The target is a polysaccharide deacetylase from Thermobaculum terrenum, and the binder is a 116-residue nanobody. The site is a largely helical surface where nonpolar side chains lie among charged ones, with loops along its border.

Target sequence: MHSYKWFIALPAGIIIAHALPAVSRLGMGGLLFPVIRRVDSSDSVVLTFDDGPDVYTVKILDVLSRYDTKAVFFVVGEQVERHPNLLREVVAAGHEIGIHGYRHVSHLLRAPLTTIEDVRRCKVIIEDTTGVSPRYIRPPYGVFSLASWVESVRQGWMRVLWSRWGKDWMPEATPLQIAQNIGTPEAGDIILLHDSDRYSYPGAPLRTIEAIPIILQHIADKGMHTTLLCDLV

Starting nanobody: QVQLQESGGGLVQAGGSLRLSCVASGRSLDELFMVWFRQAPGKERKFVAAIVRGDTKYAESVKGRFTISRDNAKNTVHLQMNSLKPEDTAVYYCHSLELGGDGDYWGKGTQVTVSS

Backbone model:
């Protein structure tokens, strides 16, 4: 509650600048603060998972392997600290890693310097754990502040959002409903799912696990396949 | 092909303890992602705890009071439930997902009743 009161007390110009990347993306502002919501492809989609690693990541990796599928995992630094061996397994299985912040807190609710330190800390723990330098960032809730947007430029991180999502964090969502929320994937889509329930309904990724084969079948039915961001960007 | 059998439910006073067991047959625990769910009367089935390869996860409502563990020699998963509360009253179900396969299995459940 009290962590965002500094927002309210700041001069209006500072508040507008802080939030500018988030609010500007709805109109012409996407030209000023570009993010990737889709990729340029004629036959592939990118499957992504936020908020991990977590116990559910074990079964997700199993399913992805059995379907010969690679994905991009946007990891939270706190979760990496709790499950470092799982992150090593994600990398060893050939998946990509992106930054989801050290803590899962909206960048709009944090001071600029705290935000910068947070995303840098996430980079460091990923590198220390896996030896891999992350190339992508997706902020919690998909919302950049000016500070996190500028830091991504400084670090050379691609800013990756999504074009379709399962809403798989919703209470009581069935695997079929998750697949229906995504709809019929189209070439170039970036699909958002979650492999942790730390910031959502307990047990939610169990339903995500069951939805993955359905989603992959829909992709295959369209003559498409999944691919990694490194292959497309 | 996997069968799950729960045991250890019963009536207990608030503040007490129970230990649930789920014996798996057909597959080794090393091949299974094991989950406990519970369902209170008139409520939806809710996640309680999970274990895979020694990694554990708990619902916030039970963290610190419940412990999930494995006994590989008996192919059994346990749920140690301490400091029980009336709100823990439910049918507890054992659930498993195959690793390396698509199998999804449920036990028949065991009743836990916590009296105030």
């Amino acid at each position: 509650m009290h962590s965002y009161k500094w927002f309210i007390a700041l001069p209006a110009g500072i508040i507008i600048a802080h939030a500018l990347p988030a609010v500007s993306r709805l109109g012409m502002g996407g030209l000023l603060f570009p993010v990737i919501r889709r990729v340029d492809s004629s036959d592939s989609v990118v499957l992504t998972f936020d908020d991990g690693p977590d116990v559910y990541t074990v079964k997700i990796l199993d399913v992805l392997s059995r379907y010969d599928t690679k994905a991009v995992f946007f990891v939270v630094g706190e979760q990496v600290e709790r499950h470092p061996n799982l992150l090593r397994e994600v990398v060893a299985a050939g998946h990509e890693i992106g930054i989801h912040g050290y803590r899962h807190v909206s960048h709009l609710l944090r001071a600029p310097l705290t935000t910068i330190e947070d995303v840098r800390r996430c980079k460091v723990i990923i590198e220390d754990t896996t030896g891999v330098s992350p190339r992508y960032i997706r902020p919690p809730y998909g919302v950049f502040s000016l500070a996190s947007w500028v830091e991504s430029v400084r670090q050379g991180w691609m800013r990756v959002l999504w074009s379709r999502w399962g809403k798989d964090w919703m209470p009581e969502a069935t695997p079929l409903q998750i697949a229906q929320n995504i709809g019929t994937p189209e070439a170039g889509d970036i699909i958002l799912l979650h492999d942790s329930d730390r910031y959502s309904y307990p047990g939610a990724p169990l339903r995500t696990i069951e939805a993955i084969p359905i989603i992959l079948q829909h992709i295959a039915d369209k003559g498409m396949h999944t691919t990694l961001l490194c292959d497309l960007v | 092909q996997v069968q799950l059998q729960e045991s250890g439910g019963g009536l207990v006073q608030a503040g007490g303890s129970l230990r649930l067991s789920c014996v798996a047959s057909g597959r080794s625990l090393d091949e299974l992602f094991m989950v406990w769910f519970r369902q209170a009367p008139g409520k939806e089935r809710k996640f309680v705890a999970a274990i895979v390869r020694g990694d554990t996860k708990y619902a916030e409502s039970v963290k610190g009071r419940f412990t999930i563990s494995r006994d590989n020699a008996k192919n059994t998963v346990h749920l140690q439930m301490n400091s029980l509360k009336p709100e823990d009253t439910a049918v507890y179900y054992c659930h498993s997902l195959e690793l390396g396969g698509d199998g999804d299995y449920w036990g028949k459940g065991t009743q836990v009743t916590v009296s105030s």

Numbering runs sequentially along each chain and follows no antibody scheme. All structures and binding changes here are computed, and none has been measured.

At the outset, the nanobody's F33, V35, F37, F47 and V52 cover a patch that includes target V55, Y56, V58 and L206. In CDR2, R53 pairs with target E89, and K57 with target D54 and D197. CDR3 lies along the helical residues K59, D62 and R66 of the target. Each step mutates the best design so far, called the parent sequence, and is judged against it.

The first step, L97I, shows reduced predicted binding to the target. L97 in CDR3 rests against target K59, whose long aliphatic stem can serve as a nonpolar surface. With isoleucine, the model cannot place the nanobody reliably. The two side chains are equal in size, so branching next to the backbone is the likely difficulty.

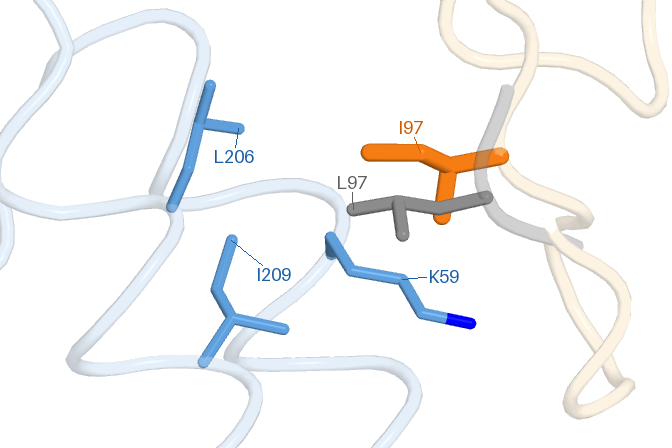
L97I near target K59, L206 and I209, with the old side chain in gray, the new one in orange and target residues in blue. The close-ups each come from a single predicted structure, whose polar contacts are dashed; a bond that most other predictions lack is treated as absent in the text.

E98D appears to impair binding in the model. E98, also in CDR3, hydrogen-bonds to target K59 through a backbone contact, and the aspartate variant has no dependable placement. The charge is unchanged, and the contacts do not explain why a shorter side chain matters. The starting design remains the parent sequence.

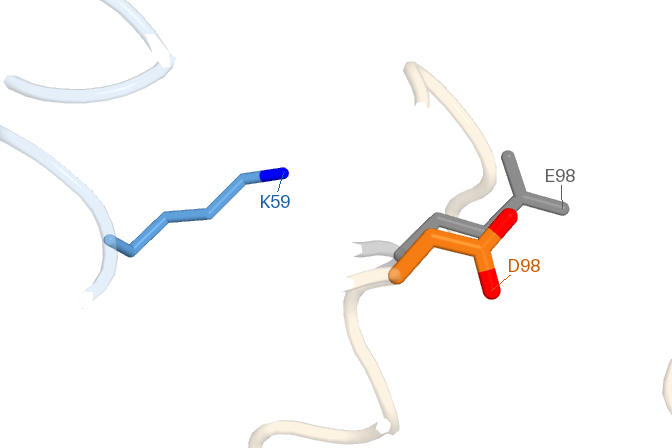
E98D beside target K59.

With F33L+D102N, predicted binding rises. In CDR1, F33 lies against target V55, Y56 and L206, whereas the smaller leucine only grazes V55 and K59. In CDR3, the salt bridge from D102 to target R66 becomes a neutral hydrogen bond from N102. The nanobody's K57 also stops packing against target D54. The contacts offer no clear reason for the gain, and neither mutation can be credited alone. Both are carried forward.

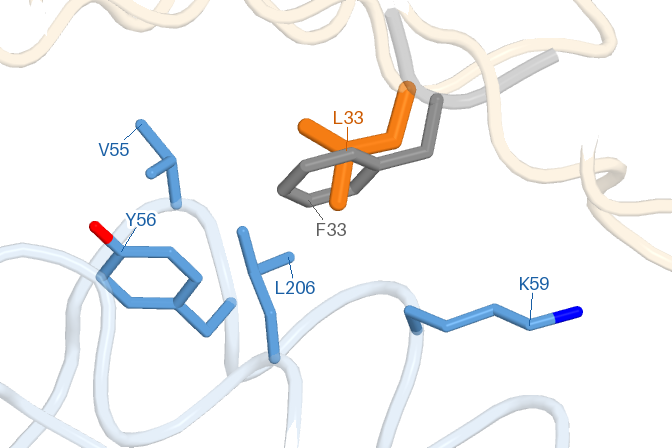
F33L among target V55, Y56, K59 and L206.

The G100A variant is predicted to bind far more tightly. G100 in CDR3 makes a backbone hydrogen bond to target D62, which alanine exchanges for a glancing contact, and the nanobody's L97 comes away from target K59. The added methyl group may restrict a flexible loop, though the contacts themselves do not account for the improvement. This variant becomes the parent sequence.

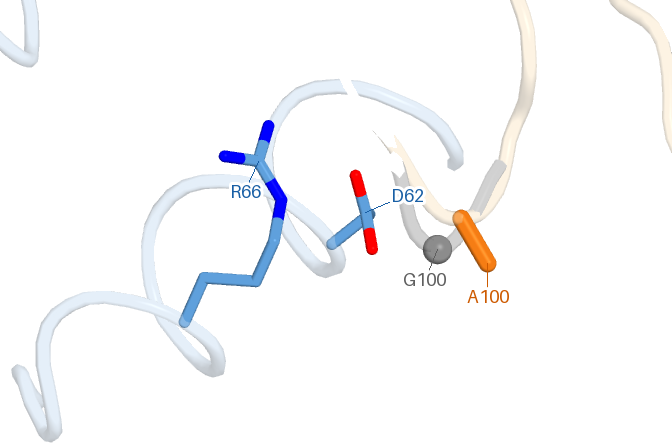
G100A near target D62 and R66.

In comparison to that parent, the binder carrying K57D+A100G+G101S shows a large gain in predicted affinity. Position 57 in CDR2 gives up its salt bridges to target D54 and D197. The new aspartate sits close to those same acids, normally an unfavorable arrangement, but it packs against target V55 and Y56 and hydrogen-bonds to Y56. In CDR3, the restored G100 recovers its backbone bond to target D62, and S101 makes backbone bonds to both K59 and R66, where glycine in the parent reached only K59. The nanobody's L97 returns to target K59, and its L99 now touches D62.

A better-seated CDR3 and the new bond to tyrosine may together outweigh the charge repulsion, but this step cannot separate their contributions. All three mutations enter the parent sequence, so the alanine at position 100 is gone.

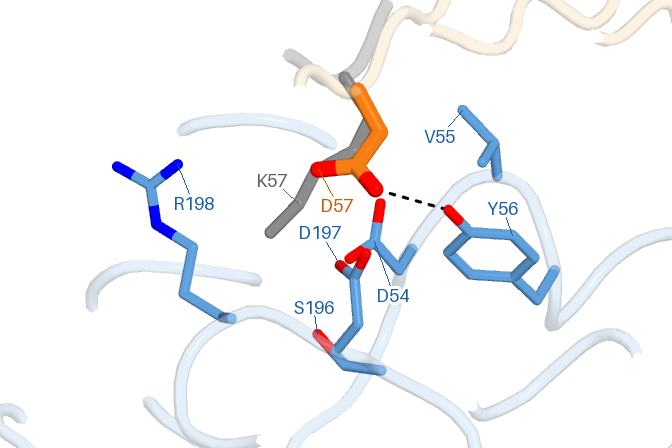
K57D among target D54, V55, Y56, D197 and R198.

For D55I+D57N+G100F, computed affinity worsens. The nanobody's D55 in CDR2 hydrogen-bonds to target H83 and packs against H83 and L86. Isoleucine touches target V55 and H83 but cannot form that bond. N57 removes the charge repulsion and hydrogen-bonds to target Y56 and D197, which looks favorable in isolation. F100 loses the backbone bond to target D62 and only brushes D62 and R66. The nanobody's A50 gains contact with target V55, while its L99 leaves D62. The lost hydrogen bonds are plausible causes, although no single mutation can be blamed. The parent sequence stands.

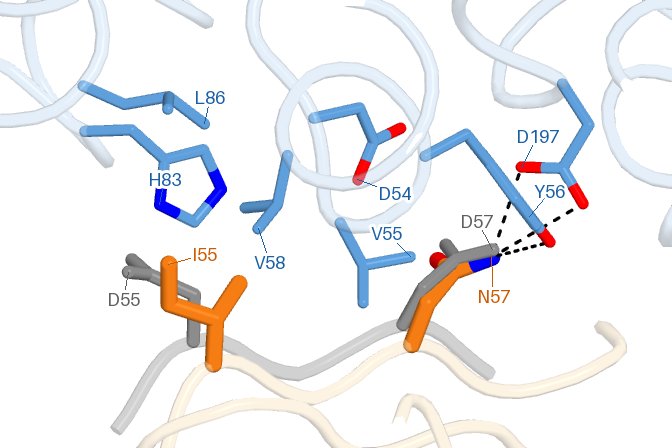
D57N and D55I near target D54, V55, Y56, H83, L86 and D197.

The D57L+N102T variant shows sharply reduced predicted binding and has no reliable placement on the target. Leucine cannot reproduce the hydrogen bond from D57 to target Y56, and threonine is shorter and more branched than the asparagine that reaches target R66. Either could contribute, and neither is kept.

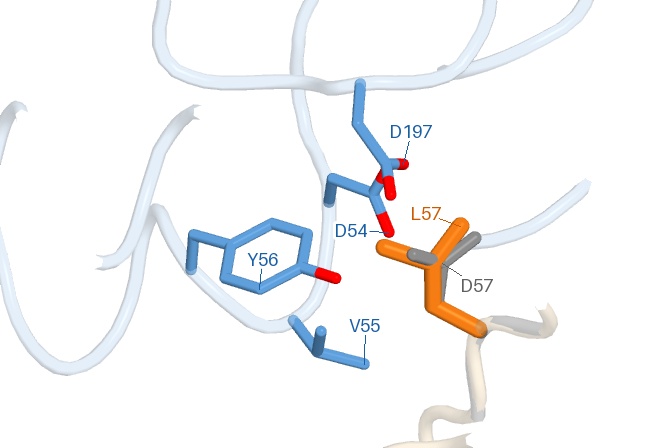
D57L, overlaid on the parent's pose, with target D54, V55, Y56 and D197.

D57I+L97I appears to impair modelled binding severely. I57 still lies against target V55 and Y56, and I97 against K59, but the hydrogen bond to Y56 disappears and the nanobody shifts. Relieving the repulsion at position 57 is evidently not enough in this combination. Since L97I was already unfavorable in the starting design, the loss cannot be assigned to position 57 alone.

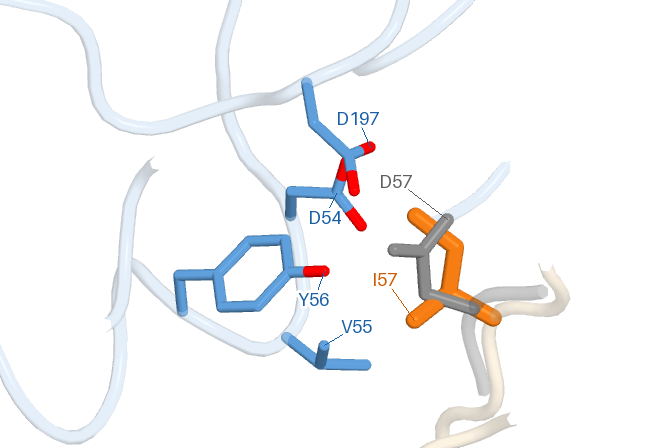
D57I beside target D54, V55, Y56 and D197.

With S101G, predicted binding drops steeply. The backbone bonds from S101 to target K59 and R66 vanish, and the nanobody adopts a different pose in which G101 bonds to target R37. This reversion isolates one of the earlier mutations and shows that the parent sequence depends on the serine. Because its contacts involve the backbone, serine probably acts by holding the loop in a suitable shape.

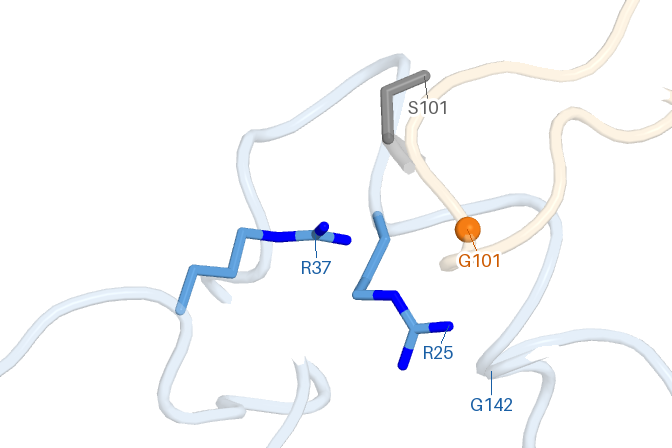
S101G with target R25, R37 and G142, the parent overlaid on the variant's pose.

The L33S variant is expected to bind far more loosely. L33 packs against target V55, while the small, polar serine only skims V58. The nanobody shifts, its V35 leaving target L206 and its F47 leaving Y56 and P202. New contacts from CDR2 to target P84 and N85 do not compensate. The modest contact made by leucine seems to help keep a much wider nonpolar surface in register.

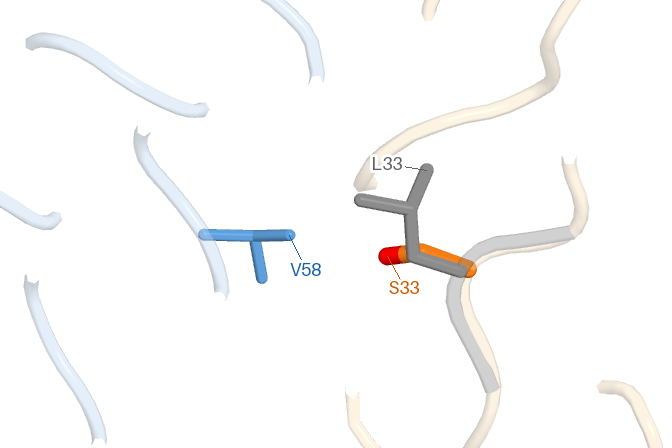
L33S near target V58, the parent overlaid on the variant's pose.

In comparison to the parent sequence, the binder carrying L33P shows a large loss of predicted affinity. Proline packs against target V58 in place of V55, and the pose shifts, with the same losses at the nanobody's V35 and F47. Framework residues F37, E44 and K46 pick up target Y56, Y201 and P202, respectively. Proline is nonpolar but short, and it constrains the backbone, so position 33 seems to need reach as well as hydrophobicity.

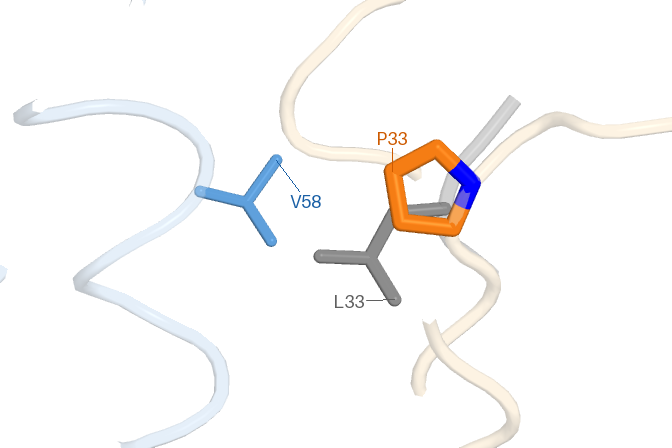
L33P near target V58, the parent overlaid on the variant's pose.

For T56I, computed affinity declines. The nanobody's T56 in CDR2 lightly touches target D54, V55 and H83, and isoleucine keeps only the latter two contacts. A hydroxyl may suit this partly polar edge better than extra hydrocarbon, but such faint contacts give little to go on.

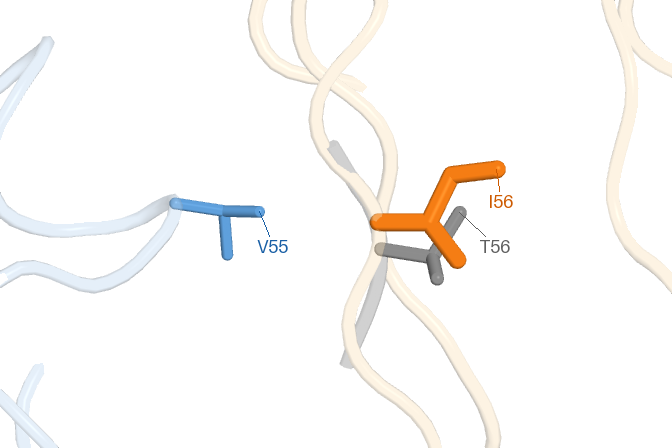
T56I beside target V55.

The S101A variant shows greatly reduced predicted binding. Alanine makes no persistent contact with the target, so the backbone bonds to K59 and R66 are lost, and the nanobody's L97 also leaves K59. Alanine differs from serine only in lacking the hydroxyl. Together with the glycine result, this suggests that the hydroxyl supports the loop's bound shape.

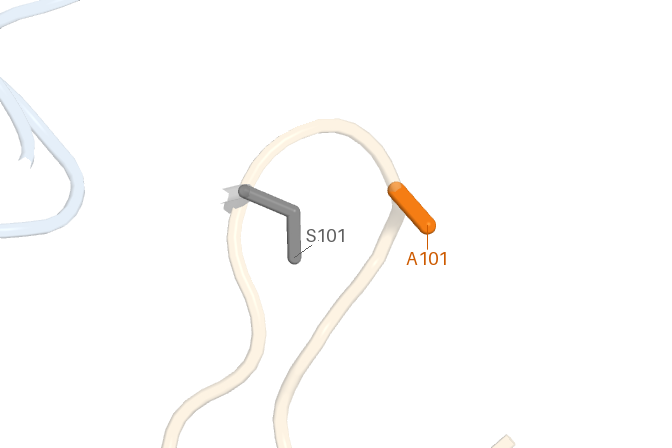
S101A, with the parent overlaid on the variant's pose and no target residue near enough to draw.

L29I+E31D+N102D appears to weaken modelled binding greatly. Positions 29 and 31 in CDR1 have no lasting target contact before or after mutation. D102 loses the bond that asparagine makes to target R66, without regaining the original salt bridge. CDR3 rearranges: L97 moves from target K59 to I209 and E210, E98 trades its backbone bond to K59 for a salt bridge, and L99 leaves target V58. N102D is the natural suspect, but indirect effects from CDR1 cannot be excluded.

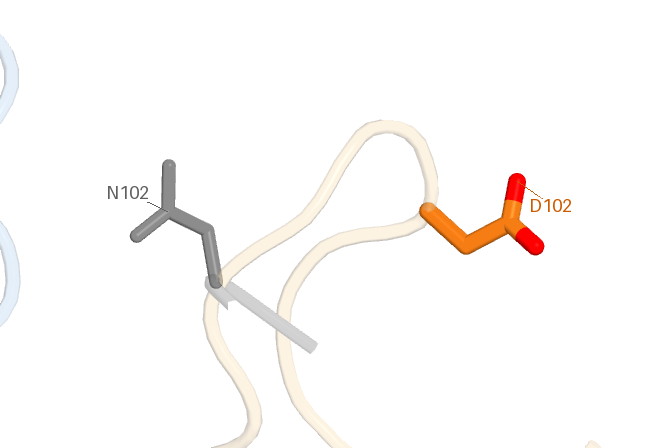
N102D, with the parent overlaid on the variant's pose and no target residue near enough to draw.

With G100P+S101T, predicted binding falls steeply. Neither new residue stays in contact with the target, which removes their backbone bonds to K59, D62 and R66. The nanobody's L97 again moves to target I209 and E210, its E98 and L99 lose their holds on K59 and V58, and its E44 approaches the like-charged target E172. Proline lacks a backbone NH, and threonine adds a branch beside the hydroxyl, so either could distort the loop.

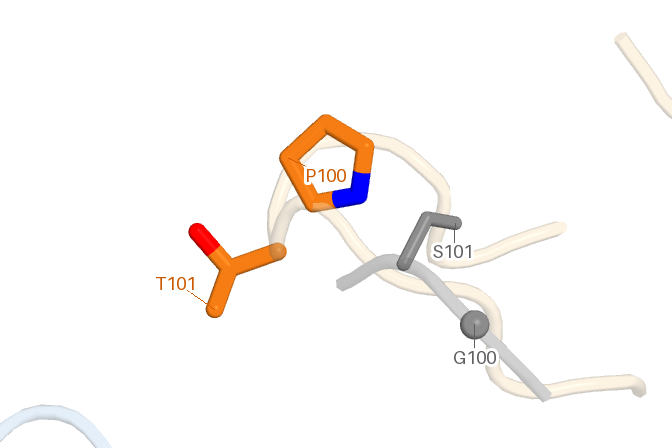
G100P and S101T, with the parent overlaid on the variant's pose and no target residue near enough to draw.

The best design overall is the one from the fifth step, which differs from the start by F33L+K57D+G101S+D102N. It is predicted to bind far better than the starting nanobody, and its interface is modelled with confidence.

Final nanobody: QVQLQESGGGLVQAGGSLRLSCVASGRSLDELLMVWFRQAPGKERKFVAAIVRGDTDYAESVKGRFTISRDNAKNTVHLQMNSLKPEDTAVYYCHSLELGSNGDYWGKGTQVTVSS

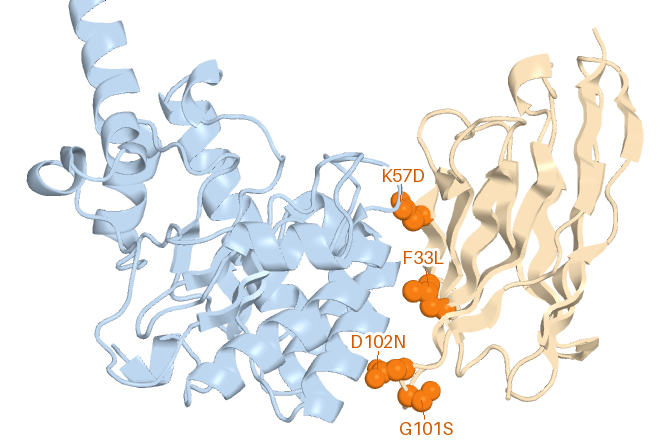
The final complex, with the target in pale blue, the nanobody in pale orange and the side chains that differ from the start as orange spheres.

The predictions favor a binder that covers the target's V55, Y56, V58, P202 and L206 with nonpolar side chains, here L33, V35, F37, F47 and V52. Leucine suits position 33 far better than serine or proline. At the polar edge, the favored CDR2 offers D55 to target H83, R53 to E89 and D57 to Y56, and keeps threonine at 56. Designs with a nonpolar residue at 55, 56 or 57 all fare worse, though only position 56 is tested alone.

Along target K59, D62 and R66, the predictions favor a CDR3 shaped for backbone hydrogen bonding. That means leucine at 97, glutamate at 98, a small residue at 100 and, most clearly, serine at 101, with asparagine at 102 reaching R66. Even conservative mutations in this loop carry risk, particularly added branching near the backbone or removal of the serine hydroxyl. Charge pairing alone is a poor guide, since the favored design gives up salt bridges at positions 57 and 102 and tolerates like charges near the target's D54, D197, R198 and E210.